# Mutating a nanobody against Enhancer of rudimentary homolog

The starting design was a 120-residue nanobody, modelled lying across the strands of its target, Enhancer of rudimentary homolog from a flowering plant. All structures and outcomes here were predicted rather than measured, and real binding may differ.

Target sequence: MANNKHTIILMQPTPNRMTRTFMDYGSIGQAMEALCAMYEKKLRDVNPTVQNLTYDISDLFNFIDGLADLSALVYDYTIQAYLPCDRQWIKTKLHRHIRCLARDHGRLY

Starting nanobody: QVQLVETGGGLVQAGGSLRLSCAASGNIDDIDWMGWFRQAPGKQRELVAAILLTGNTNYADSVKGRFTISRDNTKGSVYLQMNSLKPEDTAVYYCAAAPGFSSSSGPLYWGRGTQVTVSS

Structure prediction before any mutation:
């Protein structure tokens, strides 16, 4: 399956270029889960006494839009190359990821 | 455009060391991300190590502690010091570069590759 597309996330959290970082993952899904986990950690840090944090997709998108820069490089086996993907592409994949998690509750995936 | 040229590959005994070099030329002003990939026969190309202009690095788990990526800002060059080499490290090693984080980013630039062979 194409689910194992090596994915590199390029991120600049603040306007300061010294905050640039990157992470790589074995699949698009793993990259999306890591971005969700990053936001969830931020929520927990700001709300340390709340046991059951919840958020909707618009909250996650506001977090993503607040990053000074965000893009991805995703391996495409068909052309044997990494394709650049922008912030909007990432938001679309995050939305799909969140919907799949909601539907897969109690199912094998 | 950007051209990448790898040097430093060759035959080495297990436990030995090699240093790969990648020289970038052309319109390199916007290159923020550089890295090394490798591809063994019958396997998919995999990221080995990468480095940003800021000095931030990342490594594949299989090479952590043995390989070190570095760069020379004045030359536009990136290096891969490979220590404690194993037969499993045998592959063609490719240098790659991305033009940056901005919306003007294109696909990765690739070098031709350099063969590394680790004999037992």
């Amino acid at each position: 399956m194409a689910n194992n597309k090596h994915t590199i996330i390029l991120m600049q959290p603040t306007p300061n270029r010294m905050t640039r970082t990157f992470m790589d993952y074995g699949s698009i899904g793993q990259a999306m889960e890591a971005l969700c986990a990053m936001y969830e950690k931020k929520l927990r840090d700001v709300n340390p006494t709340v046991q059951n944090l919840t958020y909707d997709i618009s909250d996650l998108f506001n977090f993503i839009d607040g990053l000074a820069d965000l893009s991805a490089l995703v391996y495409d086996y068909t052309i044997q190359a990494y394709l650049p993907c922008d912030r909007q592409w990432i938001k679309t994949k995050l939305h799909r990821h969140i919907r799949c998690l909601a539907r897969d509750h109690g199912r094998l995936y | 455009q950007v051209q990448l040229v790898e040097t430093g590959g060759g035959l080495v005994q297990a436990g030995g060391s090699l240093r790969l070099s990648c020289a970038a030329s052309g319109n390199i002003d916007d290159i923020d991300w550089m890295g090394w990939f490798r591809q063994a026969p019958g396997k998919q190309r995999e990221l080995v190590a990468a480095i940003l202009l800021t000095g931030n690095t990342n490594y594949a788990d299989s090479v952590k502690g043995r390989f070190t990526i570095s760069r020379d800002n004045t030359k536009g060059s990136v290096y891969l010091q490979m220590n404690s080499l194993k037969p499993e490290d045998t592959a063609v090693y490719y240098c790659a570069a991305a033009p940056g984080f901005s919306s003007s980013s294109g696909p990765l630039y690739w070098g031709r590759g350099t063969q590394v062979t680790v004999s037992s």

Residues are numbered sequentially along each chain, without an antibody scheme. The binder's CDR1 set W33 on a hydrophobic patch and paired D32 with target R17 and R20, while CDR2 gathered around target F22. In CDR3, F101 lay against target L10, M11, R20 and D69, and L108 joined framework residues F37 and W110 at target Y82. This design was the first template, the running best on which mutations were made.

1. The first design combined W33->F with P99->V. W33 had rested on target I8, L10 and F22, while P99 had no steady contact. The calculation strongly favored the pair, and both entered the template. F33 kept target I8 and F22, and binder S102 gained packing and a hydrogen bond with target D69, although links to target H6, R17 and D24 were lost. A smaller ring or the removal of proline may have let CDR3 settle differently.

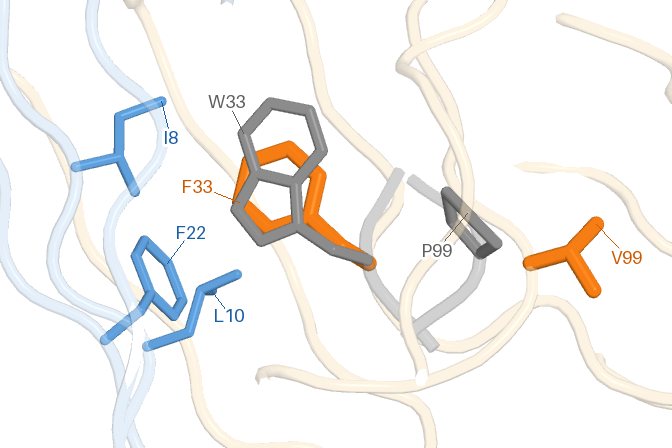
W33->F and P99->V with target I8, L10 and F22; old side chains are gray, new ones orange and target residues blue. Throughout, dashed lines are the polar contacts of just the one model drawn; the description keeps to bonds found in a majority of the models.

2. Next came F101->M and S102->Y. In the template, F101 touched target L10, M11 and R20, while S102 hydrogen-bonded to target D69 and S71 and to the backbone of L10, L70 and S71. This design was heavily disfavored, and the model could not place it reliably. Tyrosine was probably too large for the serine's niche, though losing the phenylalanine may also have mattered.

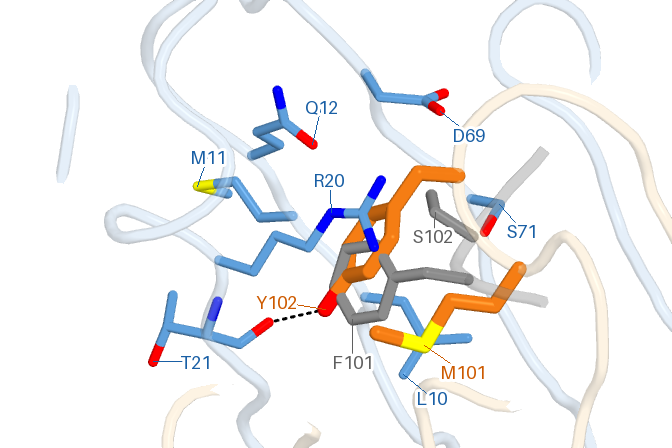
F101->M and S102->Y with target L10, M11, R20, D69 and S71.

3. F101->W enlarged the ring lying on target L10, M11 and R20, and G106->L added a side chain where there had been no steady contact. The calculation came down firmly against them. W101 additionally reached target T21 and D69, and L106 grazed the surface, but binder F33 lost target I8 and binder S102 stopped packing against D69. The added bulk may have displaced its neighbors.

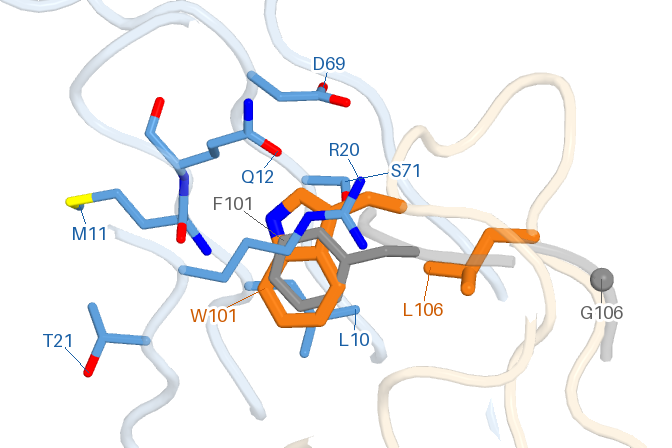
F101->W and G106->L with target L10, R20, T21, D69 and S71.

4. F101->W, on the same patch, was then paired with D30->S, at a CDR1 position without a steady partner. The result was strongly disfavored. S30 remained unengaged, W101 added target D69, and binder F37 picked up target I8. The contacts did not explain the setback, but they showed that touching more of the target need not improve a design.

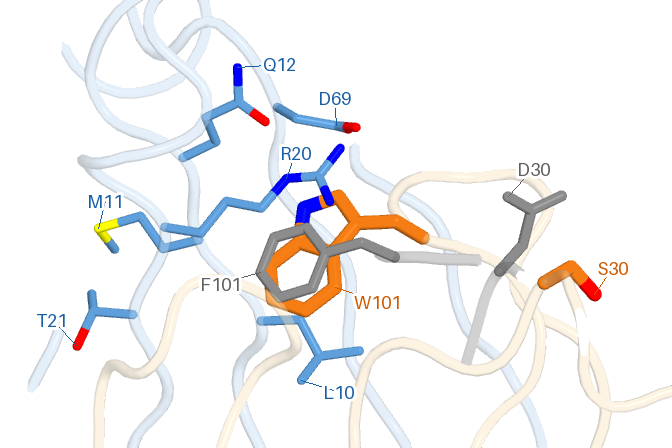
F101->W and D30->S with target L10, M11, R20 and D69.

5. Another design joined F101->W to S105->K. Unlike F101 on its patch around target L10, S105 had made no lasting contact. The template was favored by a wide margin, and no dependable pose emerged for the variant. Tryptophan was the likelier culprit given the earlier designs, although the new positive charge could have contributed.

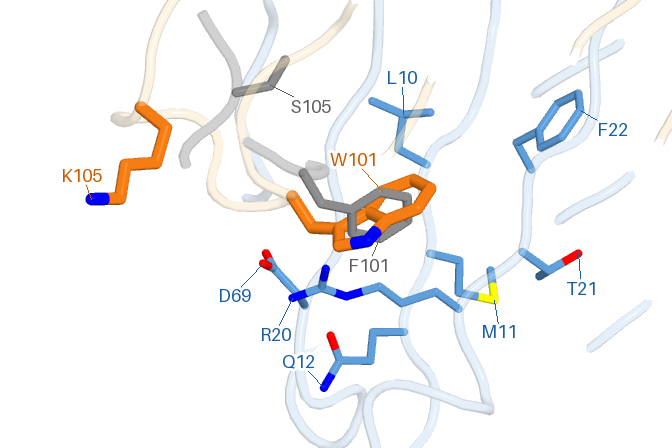
F101->W and S105->K with target L10, M11, R20 and F22.

6. In CDR2, L52->F came with N56->T. L52 had packed against target R20, T21 and F22, which N56 only brushed. The calculation sharply disfavored this design and left its placement uncertain. One reading was that a rigid ring could not follow the surface that leucine fitted.

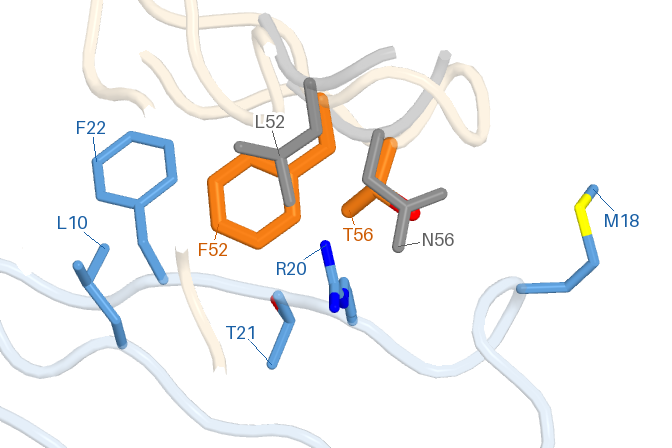
L52->F and N56->T with target M18, R20, T21 and F22.

7. L52->A trimmed the side chain on target R20, T21 and F22, while S102->K replaced the serine bonded to target D69 and S71. Together they were greatly disfavored, with no trustworthy pose. Alanine presumably gave up packing, and lysine, despite a charge complementary to D69, was probably too long to reproduce serine's hydrogen bonds.

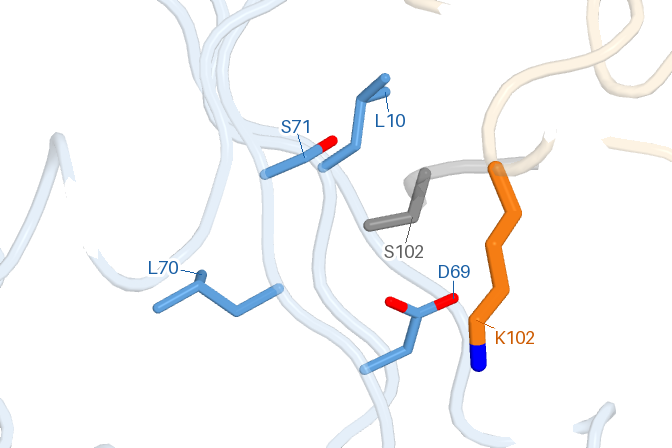
S102->K, laid onto the template's pose, with target L10, D69, L70 and S71.

8. L52->D put a charge on the position facing target R20, T21 and F22, and S104->G changed a CDR3 residue with no steady contact. The calculation went heavily against the design and gave it no clear position. Any attraction to target R20 may have been outweighed by the cost of burying a carboxylate, and glycine may have loosened the loop.

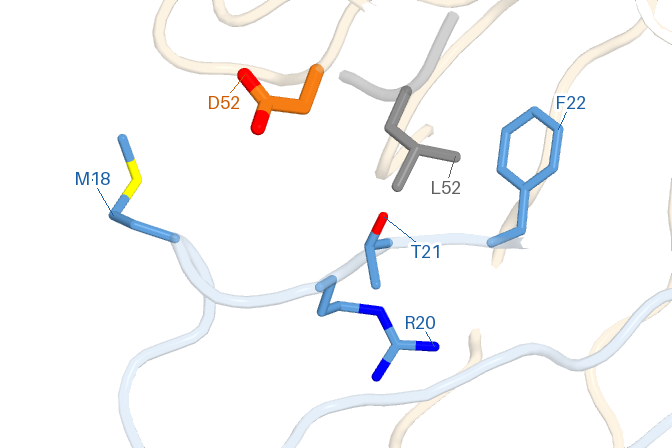
L52->D with target M18, R20, T21 and F22.

9. The same leucine was changed by L52->Q, alongside T57->Y at a residue that had only skimmed target F22. This combination was also strongly disfavored, and its contacts could not be read with confidence. With aromatic, small, charged and polar replacements all faring poorly, position 52 seemed to suit a medium aliphatic side chain, though none was tested alone.

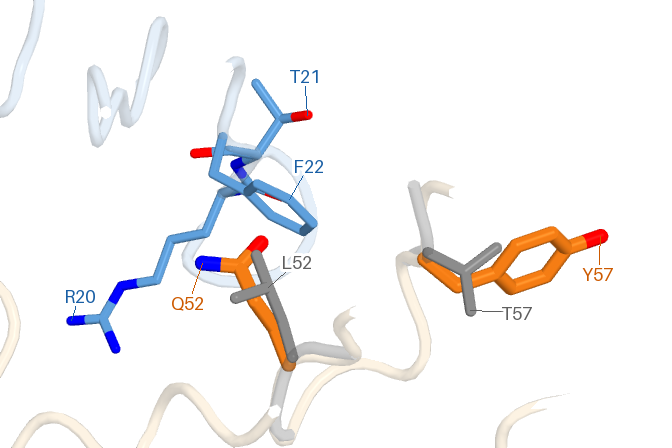
L52->Q and T57->Y with target R20, T21 and F22.

10. D32->E lengthened the acid that formed a salt bridge with target R20, and F101->W enlarged the ring against that same arginine. The pair was disfavored, though less severely than the earlier tryptophan designs. E32 preserved the bridge and W101 again added target D69. Glutamate's reach might have helped accommodate the larger ring, but the contacts gave no clear reason.

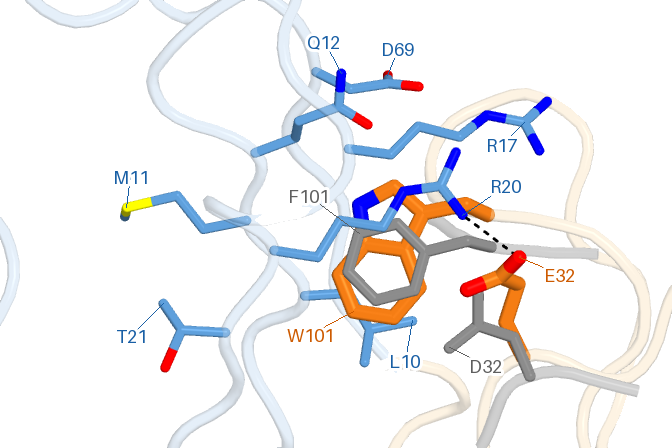
D32->E and F101->W with target L10, R17, R20 and D69.

11. F101->M removed the ring from target L10, M11 and R20, while S103->T branched a serine that hydrogen-bonded to target D69. The calculation disfavored this by a large margin and could not settle on a pose. Methionine may have been a poor substitute for a flat ring, or threonine's methyl group may have crowded the loop.

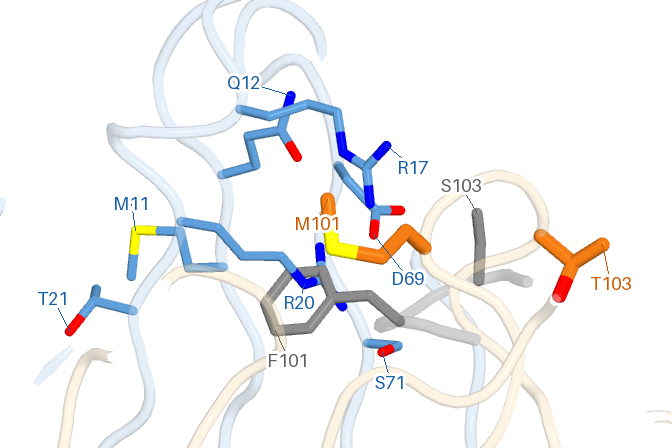
F101->M and S103->T with target M11, R20, D69 and S71.

12. F33->Y added a hydroxyl to the ring on target I8 and F22, and I51->L reshaped a residue in only marginal contact with F22. Conservative as they looked, these mutations were strongly disfavored, leaving no reliable placement. The hydroxyl may have lacked a partner on that hydrophobic patch, or the leucine may have shifted CDR2.

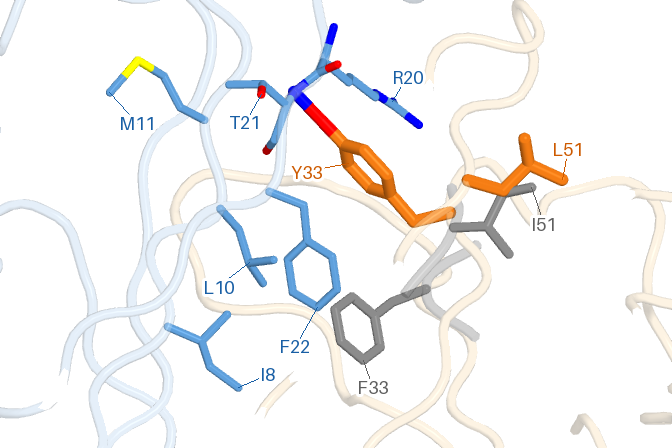
F33->Y and I51->L with target I8, L10 and F22.

13. F101->Q and S102->H altered both the ring on target L10, M11 and R20 and the serine bonded to the target's backbone. The calculation greatly favored the template. Q101 merely grazed target D69, and H102 did little more at A68 and D69, although binder F33 gained target L10. Losing hydrophobic packing and hydrogen bonds together probably undid the hold of CDR3.

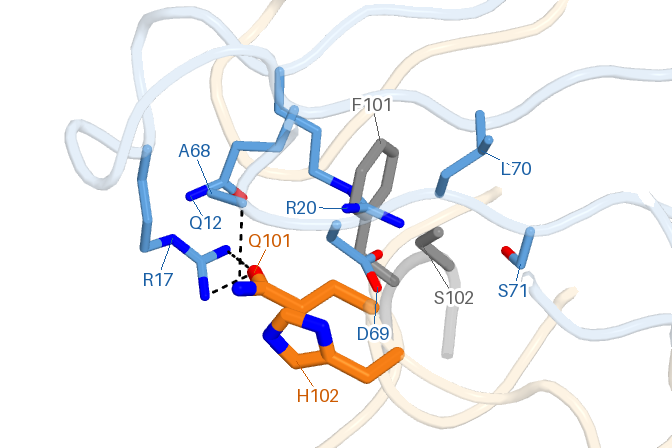
F101->Q and S102->H with target R20, A68, D69 and S71.

14. T54->I, at the CDR2 residue resting on target M18, accompanied F101->W on the patch around target L10. The design was heavily disfavored. I54 kept M18, W101 added target T21 and D69, and binder F37 reached target I8. These contacts offered no explanation, but the recurring outcome pointed toward the tryptophan.

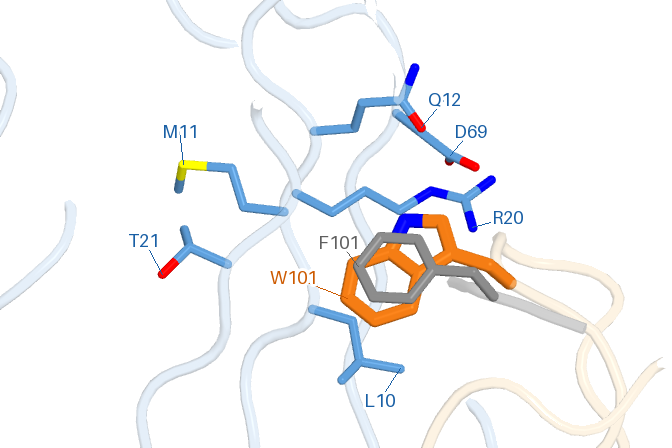
F101->W with target L10, M11, R20, T21 and D69.

15. I51->F enlarged a residue at the fringe of target F22, and S102->E replaced the serine bonded to target D69 and S71. The calculation strongly disfavored them and produced no convincing pose. Glutamate could have been repelled by D69, but excess size was the simpler inference, since it applied to every replacement tried at 102.

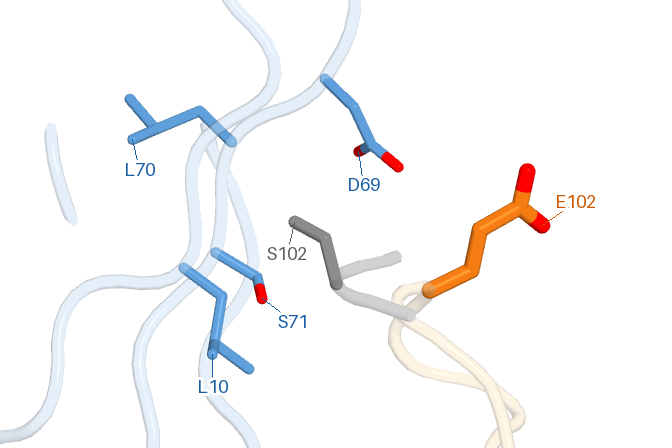
S102->E, laid onto the template's pose, with target L10, D69, L70 and S71.

16. N58->L changed a CDR2 residue lying on target F22, and G106->L filled out a CDR3 position with no steady contact. This design was favored by the calculation and became the template. L58 spread over target F22, M23 and D24, and L106 covered target L10 and L73. Binder N56 gained a hydrogen bond to target T21, and the framework picked up target H6 and Y75, while binder S102 lost its hold on D69. Broader hydrophobic packing probably outweighed that loss, though neither leucine could be credited alone.

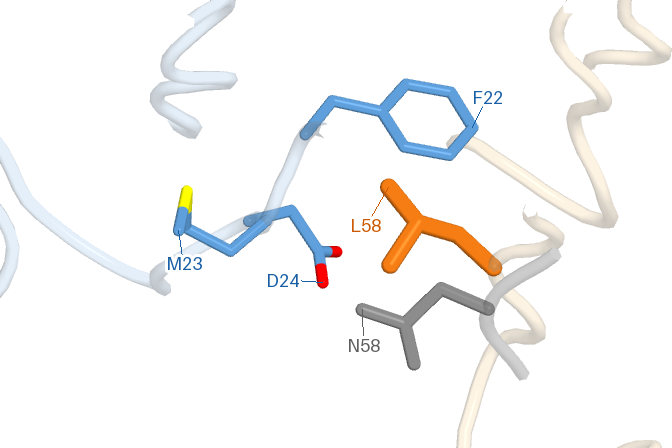
N58->L with target F22, M23 and D24.

That design was the best overall, carrying W33->F, N58->L, P99->V and G106->L. The calculation strongly favored it over the start, with moderate confidence in its predicted interface.

Final nanobody: QVQLVETGGGLVQAGGSLRLSCAASGNIDDIDFMGWFRQAPGKQRELVAAILLTGNTLYADSVKGRFTISRDNTKGSVYLQMNSLKPEDTAVYYCAAAVGFSSSSLPLYWGRGTQVTVSS

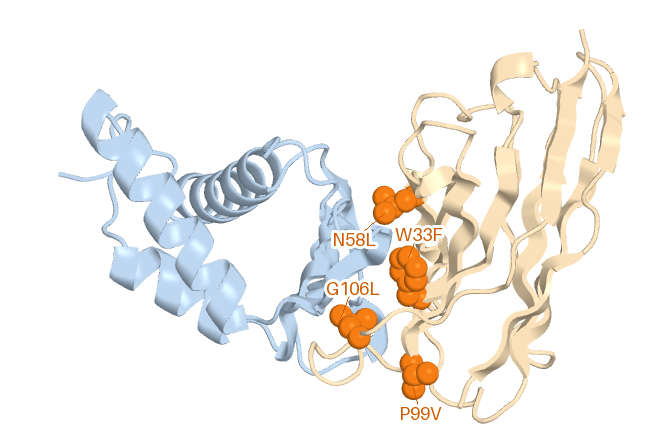
The final complex, with the target pale blue, the binder pale orange and side chains that differ from the start as orange spheres.

The predictions favored a binder that covered the target's strands with moderately sized hydrophobic side chains. Binder F33, A50, L52 and L58 surrounded target F22, binder F101 lay against target L10, M11, Q12 and R20, and binder L106 and L108 covered target L73. Polar support came from an acid at binder position 32 facing target R20, and from binder N56 bonding to target T21.

They also favored keeping phenylalanine at binder position 101, leucine at 52 and a small serine at 102, even though that serine's contacts did not persist in the final model. Because mutations always came in pairs, these preferences remained inferences. The changes to avoid, by the calculation, were a larger or nonaromatic residue at 101, a change of size or polarity at 52, bulk at 102 and, more tentatively, a hydroxyl on the ring at 33.